The starting design is an antibody Fv modelled against mannose-6-phosphate isomerase. Every structure and binding effect described here comes from prediction rather than measurement.

Target sequence: MKNDNFRTALWTGKFLQLTLMSIEDEIGVEMHPNLDQFIRLEQGEGIIMMGDSRDNLNFRRKVRDAYAIIIPAGIWHNLINTGREPIKLYSIYAPPQHPWGTVHETREDAEENH

Starting design: VH: EVQLVESGGGLVQPGGSLRLSCAASGFTFDDYHMNWVRQAPGKGLEWVSYINDSGGSTYYADSVKGRFTISRDNAKNSLYLQMNSLRAEDTAVYYCARELWDFDPDKFGNGFAYWGQGTLVTVSS VL: DIVMTQSPLSLPVTPGEPASISCRSSQSVLKGKYFNFFDWYLQKPGQSPQLLIYLGSKRFSGVPDRFSGSGSGTDFTLKISRVEAEDVGVYYCMQYLSGYTFGQGTRLEIK

Computed backbone of the complex, before any changes:
Amino acid sequence: MKNDNFRTALWTGKFLQLTLMSIEDEIGVEMHPNLDQFIRLEQGEGIIMMGDSRDNLNFRRKVRDAYAIIIPAGIWHNLINTGREPIKLYSIYAPPQHPWGTVHETREDAEENH
Amino acid sequence: EVQLVESGGGLVQPGGSLRLSCAASGFTFDDYHMNWVRQAPGKGLEWVSYINDSGGSTYYADSVKGRFTISRDNAKNSLYLQMNSLRAEDTAVYYCARELWDFDPDKFGNGFAYWGQGTLVTVSS
Amino acid sequence: DIVMTQSPLSLPVTPGEPASISCRSSQSVLKGKYFNFFDWYLQKPGQSPQLLIYLGSKRFSGVPDRFSGSGSGTDFTLKISRVEAEDVGVYYCMQYLSGYTFGQGTRLEIK
Repeated sequence: MKNDNFRTALWTGKFLQLTLMSIEDEIGVEMHPNLDQFIRLEQGEGIIMMGDSRDNLNFRRKVRDAYAIIIPAGIWHNLINTGREPIKLYSIYAPPQHPWGTVHETREDAEENH
Repeated sequence: EVQLVESGGGLVQPGGSLRLSCAASGFTFDDYHMNWVRQAPGKGLEWVSYINDSGGSTYYADSVKGRFTISRDNAKNSLYLQMNSLRAEDTAVYYCARELWDFDPDKFGNGFAYWGQGTLVTVSS
Repeated sequence: DIVMTQSPLSLPVTPGEPASISCRSSQSVLKGKYFNFFDWYLQKPGQSPQLLIYLGSKRFSGVPDRFSGSGSGTDFTLKISRVEAEDVGVYYCMQYLSGYTFGQGTRLEIK
């Protein structure tokens, strides 16, 4: 499935939600207290950052296409695009995070609409 | 050990064409983005062109857009630069370069970790 | 375009003495407040360039610890604690946050 939006909620069920993302610069620092998140990169390269607080993301690892990332509930995180192309990824939230049918065209849209 | 060997340089008249090659060995070529960087005699370094690992994305310096085409053949571990409509200011040593990448999480970026020996292109009437 | 300006352009040094080279970018090269997309390179006489310092401060494999990089954003410094004869050559800074831009080079020579 091709996606050029920052986030597209492709499918939402009772127990998990599949989203597609296209990341030009970064996802942005966030934390999900009540869900785990899986990410699989399909294109591009970046640095995944995790930590115990918004201001202390001291766990840092290089990632690229074909890499998977598991973000446990309660862990602050950000994904920084360090390549020259957009990062294309899909993410699974368990349980669902975003309203059914969510589309955020830009990162700014996601930040305004939660 | 990483090896990059450029070839195809030579003397060419203005308006002419030339195709440079870079033979890669010692690493999995199709895992790496590649670049051409040039250096005019007695001058500094100038980036020329970039191609990503699959060949699906390319970028060019403004000075060469529309005249140069970067390409790669991952089955042959080879990088190419097709240079058309050559000008005197294209006279330079041309280097192929591989970006920094390693399993070390601190080794990343679009910088040039490995360079070939270079091949000289002279554009003169 | 981000312009990279090196100082000095010529640097004669007595062996065993320290050396310092500055590079200033016209815009910050700090990616997302985390990473300086900035490298230092050395080109020894008759040789291809070689990577010395990446991400502003990290030494590339095999680079002696007498080389150090510091700075962030727009102002970067390469230091050599004790210059050796093998350090002769031209030093280039480069940014890759937006396109690729090299500084004009600093020629280090033994006087």

Residues are numbered sequentially along each chain, not by an antibody scheme. Binder residues are marked heavy or light, and unmarked residues belong to the target.

The heavy chain meets a charged surface: CDR-H1 reaches E45 and R64, CDR-H2 lies along R64, D65, R84 and E85, and the CDR-H3 backbone hydrogen-bonds to K62. Heavy F108 and the aromatic residues of CDR-L1 cover a largely nonpolar patch formed by I47, M49, I80 and T82. CDR-L3 rests against R84. Each variant is made from the running best and compared with it.

## Variant 1

Heavy S57 lies against E85, light K31 against I80 and N81, light Y34 against M49 and I80, and light Y100 against R84. What follows from combining heavy S57H with light K31Y, Y34M and Y100W?

Prediction: Computed binding goes down sharply. The variant cannot be placed reliably on the target, so its contacts offer no explanation.

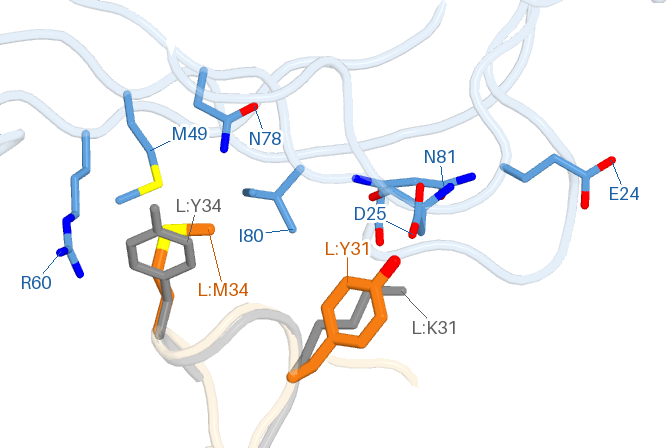
Light K31Y and Y34M, overlaid on the earlier pose near M49, I80 and N81, with old side chains gray, new ones orange and target residues blue. These views use one predicted model apiece and draw its polar contacts as dashes; the description keeps to bonds found in a majority of the models.

## Variant 2

Heavy D53 forms a salt bridge with R64 but also sits near the like-charged D65. What does reversing its charge with heavy D53R do?

Prediction: Binding is predicted to improve, and this becomes the running best. The arginine pairs with D65 and packs along R64 despite their shared charge. Its long side chain probably lets it reach the acid while burying some surface against R64.

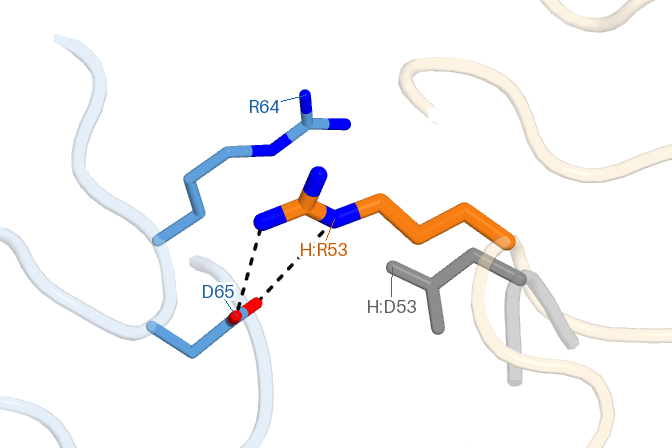
Heavy D53R beside R64 and D65.

## Variant 3

Light K31 now forms a salt bridge with D25, packs against I80 and hydrogen-bonds to the N81 backbone. How does the conservative light K31R fare?

Prediction: It is expected to be a weaker binder. The arginine keeps I80 and N81 but only rests against D25, and light Y96 and Y100 lose hydrogen bonds to R84. These losses may explain the drop in this setting.

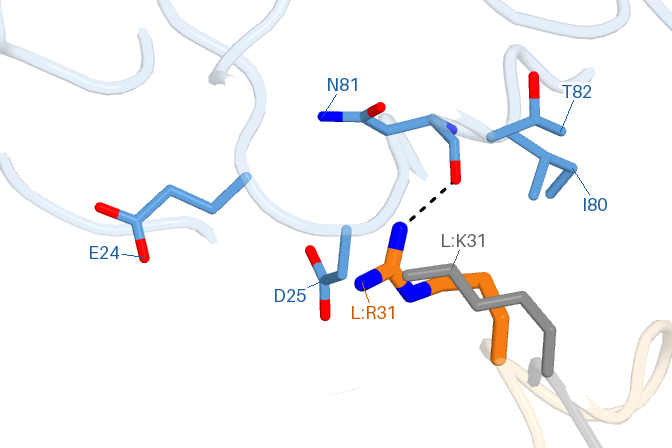
Light K31R with D25, I80 and N81.

## Variant 4

Heavy D102 bonds to K62 through its backbone, light K31 engages D25, I80 and N81, light G32 grazes E26, and light Y100 packs and bonds with R84. What about heavy D102G with light K31Y, G32N and Y100S?

Prediction: The variant badly underperforms in silico. Light Y31 and N32 make new hydrogen bonds, but the D25 salt bridge, the heavy 102 bond to K62 and the light 100 packing on R84 disappear. The losses presumably outweigh the gains.

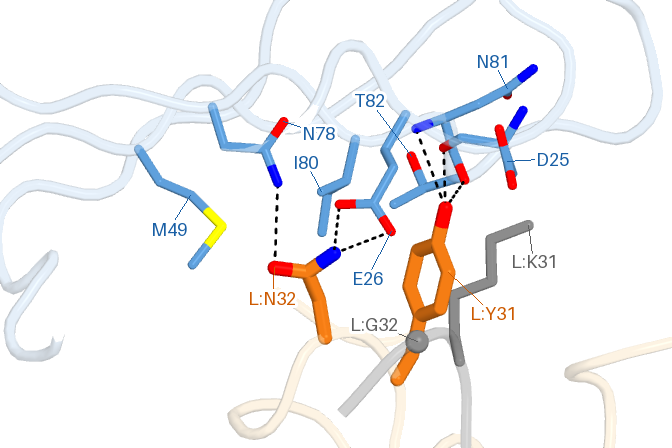
Light K31Y and G32N near D25, E26, I80 and N81.

## Variant 5

Heavy D30 has no lasting contact, heavy H33 bonds to E45, the heavy K107 backbone bonds to K62, and light S98 skims R84. Do heavy D30S, H33N and K107E with light S98T matter?

Prediction: Predicted binding is essentially unchanged. Heavy N33 keeps the E45 bond and heavy E107 keeps the K62 bond. A main-chain contact can plausibly survive even a reversal of side-chain charge.

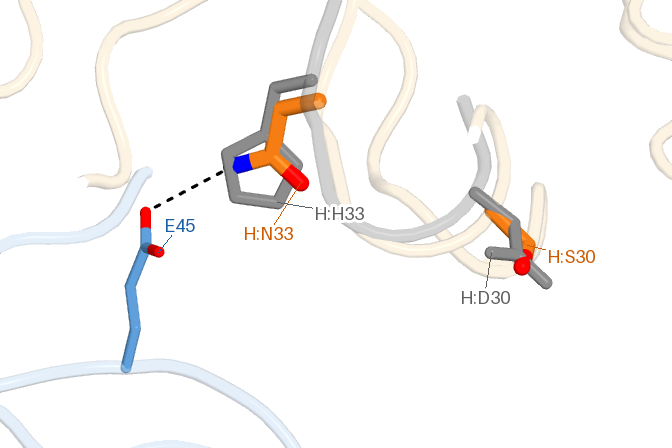
Heavy H33N and D30S, shown with E45.

## Variant 6

Heavy H33 bonds to E45 and heavy W101 packs against K62 and R64, while heavy S57 and light G99 hardly reach E85 and R84, respectively. What comes of heavy H33Q, S57N and W101Y plus light G99E?

Prediction: The set is predicted to be deleterious. Heavy N57 and light E99 gain hydrogen bonds and heavy Y101 keeps the packing, but heavy Q33 loses its bond to E45. That loss is a possible cause, though it is not isolated.

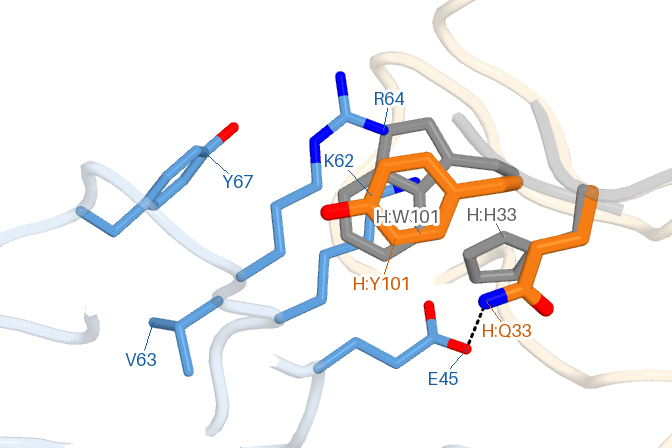
Heavy W101Y and H33Q near E45, K62 and R64.

## Variant 7

Heavy P105 only brushes R60, R61 and K62. What happens with heavy P105S?

Prediction: The substitution is predicted to be neutral. Serine, which has the amide hydrogen that proline lacks, adds a backbone bond to K62. Light K31 meanwhile loses I80 and N81, perhaps cancelling the gain.

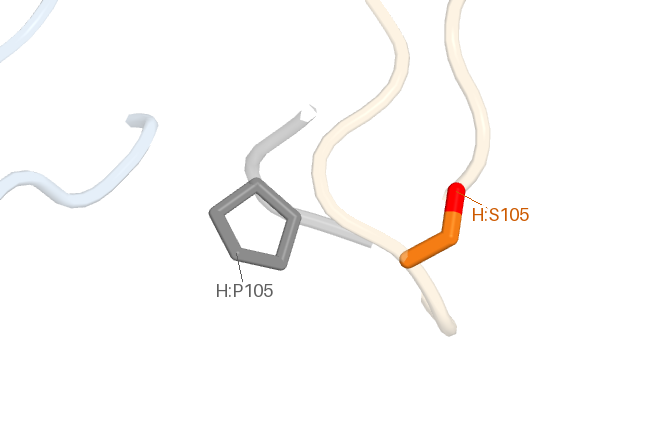
Heavy P105S, with the old binder overlaid on the new pose and no target residue close enough to draw.

## Variant 8

Heavy E99 has no stable contact, heavy P105 brushes K62, light K31 engages D25, I80 and N81, and light G32 grazes E26. How do heavy E99D and P105S work with light K31R and G32A?

Prediction: The variant outperforms in silico and becomes the running best, carrying all four substitutions forward. Light A32 packs against E26 and I80, light R31 bonds to the E24 and N81 backbones, and heavy S105 bonds to K62, although heavy D99 sits near the like-charged E45. Neither light K31R nor heavy P105S helps alone, so the gain may come from the other two substitutions or from the combination.

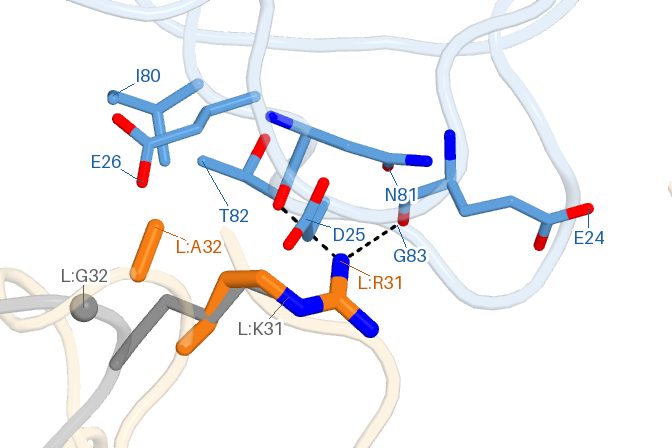
Light K31R and G32A among E24, D25, E26, I80 and N81.

## Variant 9

The heavy D31 backbone bonds to R64, heavy R53 pairs with D65, the heavy S105 backbone bonds to K62, and heavy D106 skims K62. What is the effect of heavy D31E, R53M, S105A and D106V?

Prediction: Predicted binding is greatly reduced. Heavy M53 still packs against R64 but cannot form the D65 salt bridge, and both backbone bonds are lost. Stripping several polar links from a charged surface is the likely cost.

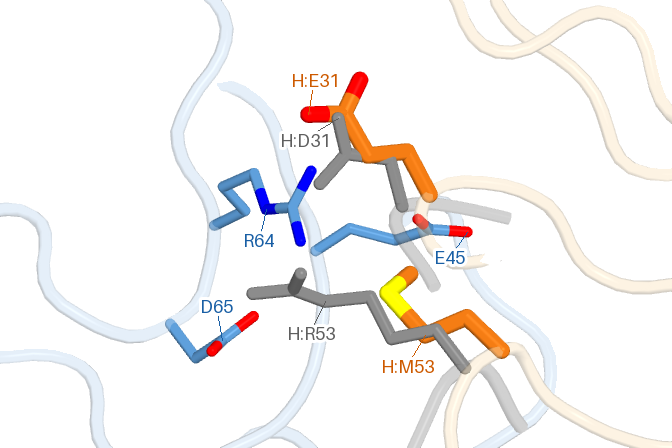
Heavy R53M and D31E near R64 and D65.

## Variant 10

Heavy D31 bonds to R64, and light R31 to E24 and N81. Heavy F108 covers I47, K62 and T82, and light F35 covers I47, M49, I80 and T82. Where do heavy D31E and F108A with light R31N and F35Y lead?

Prediction: A much weaker binder is expected. Heavy E31 gains a salt bridge with R64, but heavy A108 retains only I47, light Y35 loses I80 and T82, and light N31 loses E24. Thinner cover of the nonpolar patch probably contributes.

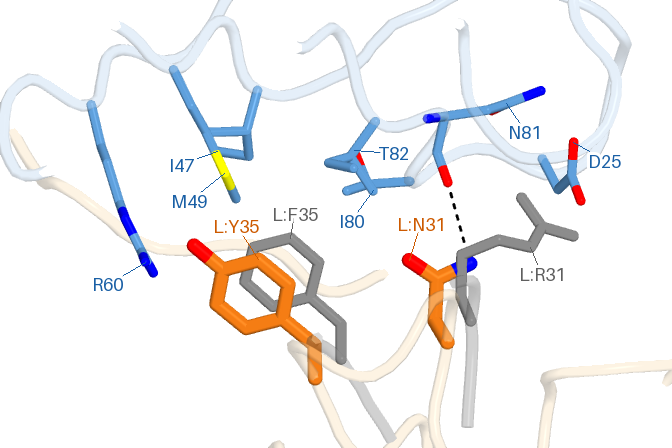
Light F35Y and R31N near I47, M49, I80, N81 and T82.

## Variant 11

Heavy Y50 packs against R84, light L97 just reaches it, and heavy D102 and S105 make backbone bonds to K62. How do heavy Y50L, D102H and S105R with light L97Y compare?

Prediction: Computed binding falls steeply. Heavy H102 keeps its bond, but heavy R105 does not, heavy L50 scarcely meets R84, and light Y97 has no lasting contact. Bonds to E45 and E85 also vanish. Leucine may be a poor replacement for a flat ring against arginine, and heavy R105 adds positive charge near K62.

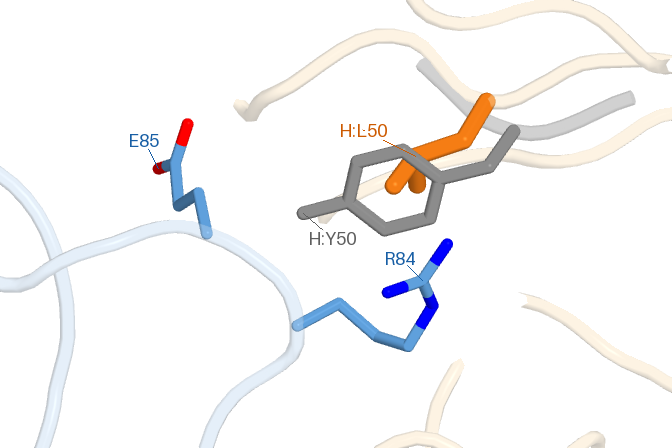
Heavy Y50L with R84 and E85.

## Variant 12

Heavy D30 makes no sustained contact with the target. Does heavy D30S on its own change anything?

Prediction: Computed binding stays about level. Serine is equally out of reach, suggesting that this charge contributes little.

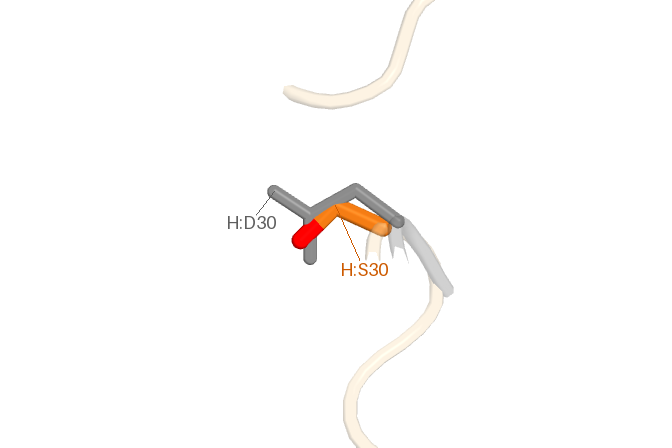
Heavy D30S, with no target residue near enough to draw.

## Variant 13

Light S98 lies at the fringe of R84. What does the extra methyl group of light S98T do?

Prediction: The effect is predicted to be neutral. Threonine also only skims R84, so the methyl apparently finds nothing to pack against.

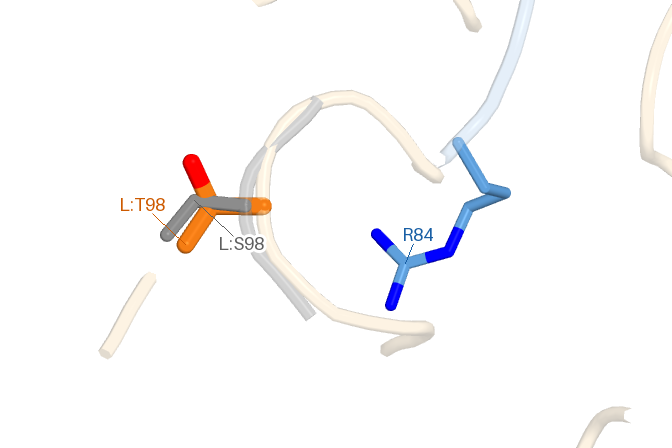
Light S98T beside R84.

## Variant 14

Light Y34 packs against M49 and I80. How does light Y34R perform?

Prediction: It roughly matches the running best in silico. Arginine keeps M49, gives up I80 and approaches the like-charged R60. Its aliphatic stem may supply enough packing to stand in for the ring.

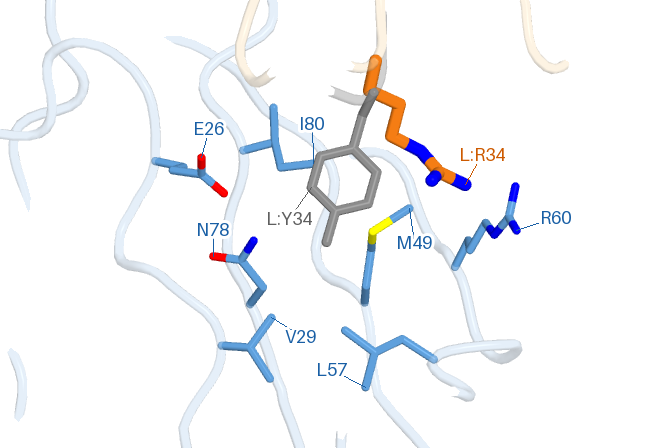
Light Y34R near M49, R60 and I80.

## Variant 15

Light R31 bonds to the E24 and N81 backbones and rests against D25. What does restoring lysine with light R31K do?

Prediction: Predicted binding is about the same. Lysine trades the E24 bond for the D25 salt bridge and I80 packing. Given variant 3, the preference between these two basic residues seems to depend on their surroundings.

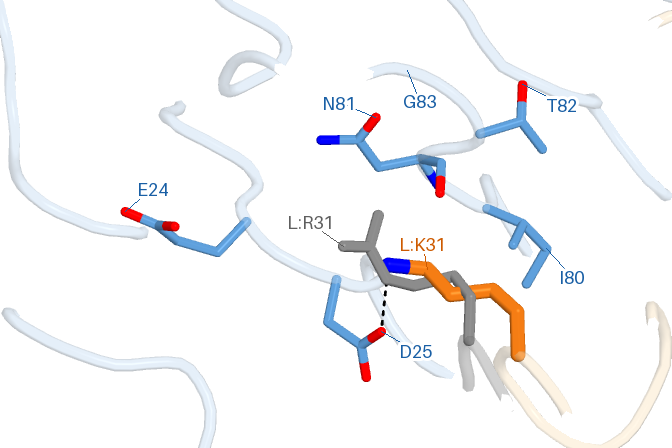
Light R31K with E24, D25, I80 and N81.

## Variant 16

Heavy W101 packs against E45, K62 and R64, heavy F108 and light F35 cover the patch around I47, and light R31 reaches E24, D25 and N81. What results from heavy W101Q and F108V with light R31N and F35E?

Prediction: The combination is predicted to be strongly deleterious. Heavy Q101 keeps only E45, heavy V108 loses I47, light N31 keeps only N81, and light E35 makes no stable contact. Removing three aromatic side chains and offering an acid to a nonpolar patch probably both hurt.

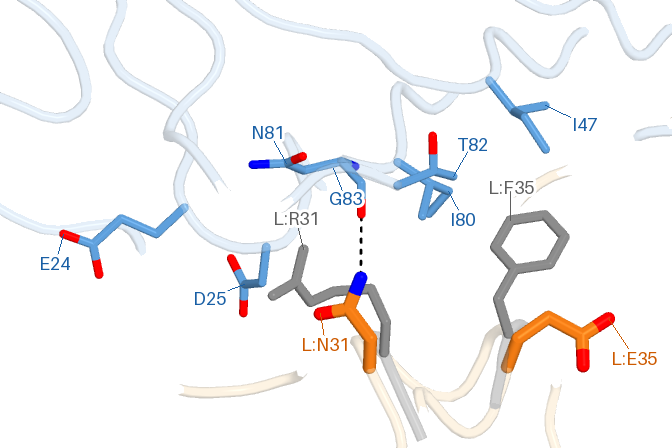
Light R31N and F35E near I47, I80, N81 and T82.

## Variant 17

Light L97 makes only glancing contact with R84. What follows from removing its side chain with light L97G?

Prediction: Computed binding goes down. Glycine has no lasting contact, and light A32, Y34 and F35 each lose a packing partner. The leucine may support CDR-L1 indirectly, or glycine may loosen CDR-L3.

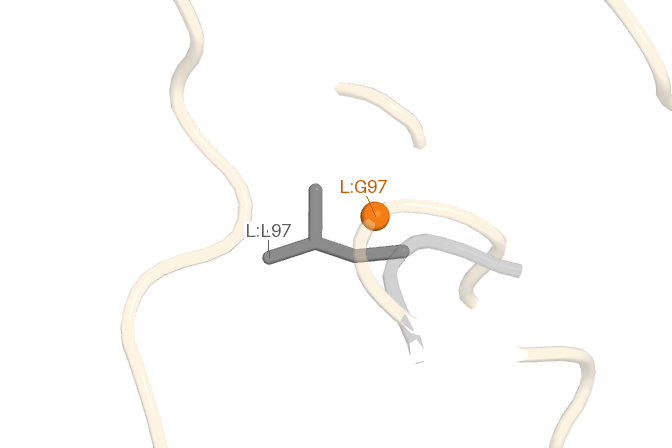
Light L97G, with no target residue within drawing range.

## What this target wants

The overall best is variant 8, carrying heavy D53R, E99D and P105S with light K31R and G32A. Its predicted binding is much better than that of the start, with moderate confidence in the modelled interface.

Final design: VH: EVQLVESGGGLVQPGGSLRLSCAASGFTFDDYHMNWVRQAPGKGLEWVSYINRSGGSTYYADSVKGRFTISRDNAKNSLYLQMNSLRAEDTAVYYCARDLWDFDSDKFGNGFAYWGQGTLVTVSS VL: DIVMTQSPLSLPVTPGEPASISCRSSQSVLRAKYFNFFDWYLQKPGQSPQLLIYLGSKRFSGVPDRFSGSGSGTDFTLKISRVEAEDVGVYYCMQYLSGYTFGQGTRLEIK

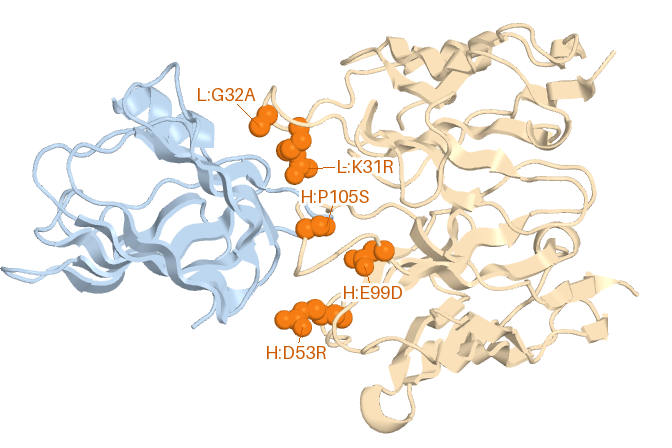
The final complex, with the target pale blue, the binder pale orange and side chains that differ from the start as orange spheres.

The predictions favor arginine at heavy 53, paired with D65, which is the only gain traced to a single substitution. They also favor lysine or arginine at light 31 near D25 and N81, with a small alanine at light 32 against E26 and I80.

Less directly, combined substitutions point to keeping aromatic rings at heavy 108 and light 35 over the I47 patch, at heavy 101 along K62 and R64, and at heavy 50 and light 100 against R84. E45 appears to suit histidine or asparagine at heavy 33, while K62 is held largely by the CDR-H3 backbone.

Heavy 30 and light 34 and 98 tolerate the single substitutions tried. The predictions argue against shrinking the central aromatics, placing an acid on the nonpolar patch, or cutting light L97 to glycine, however little it touches the target.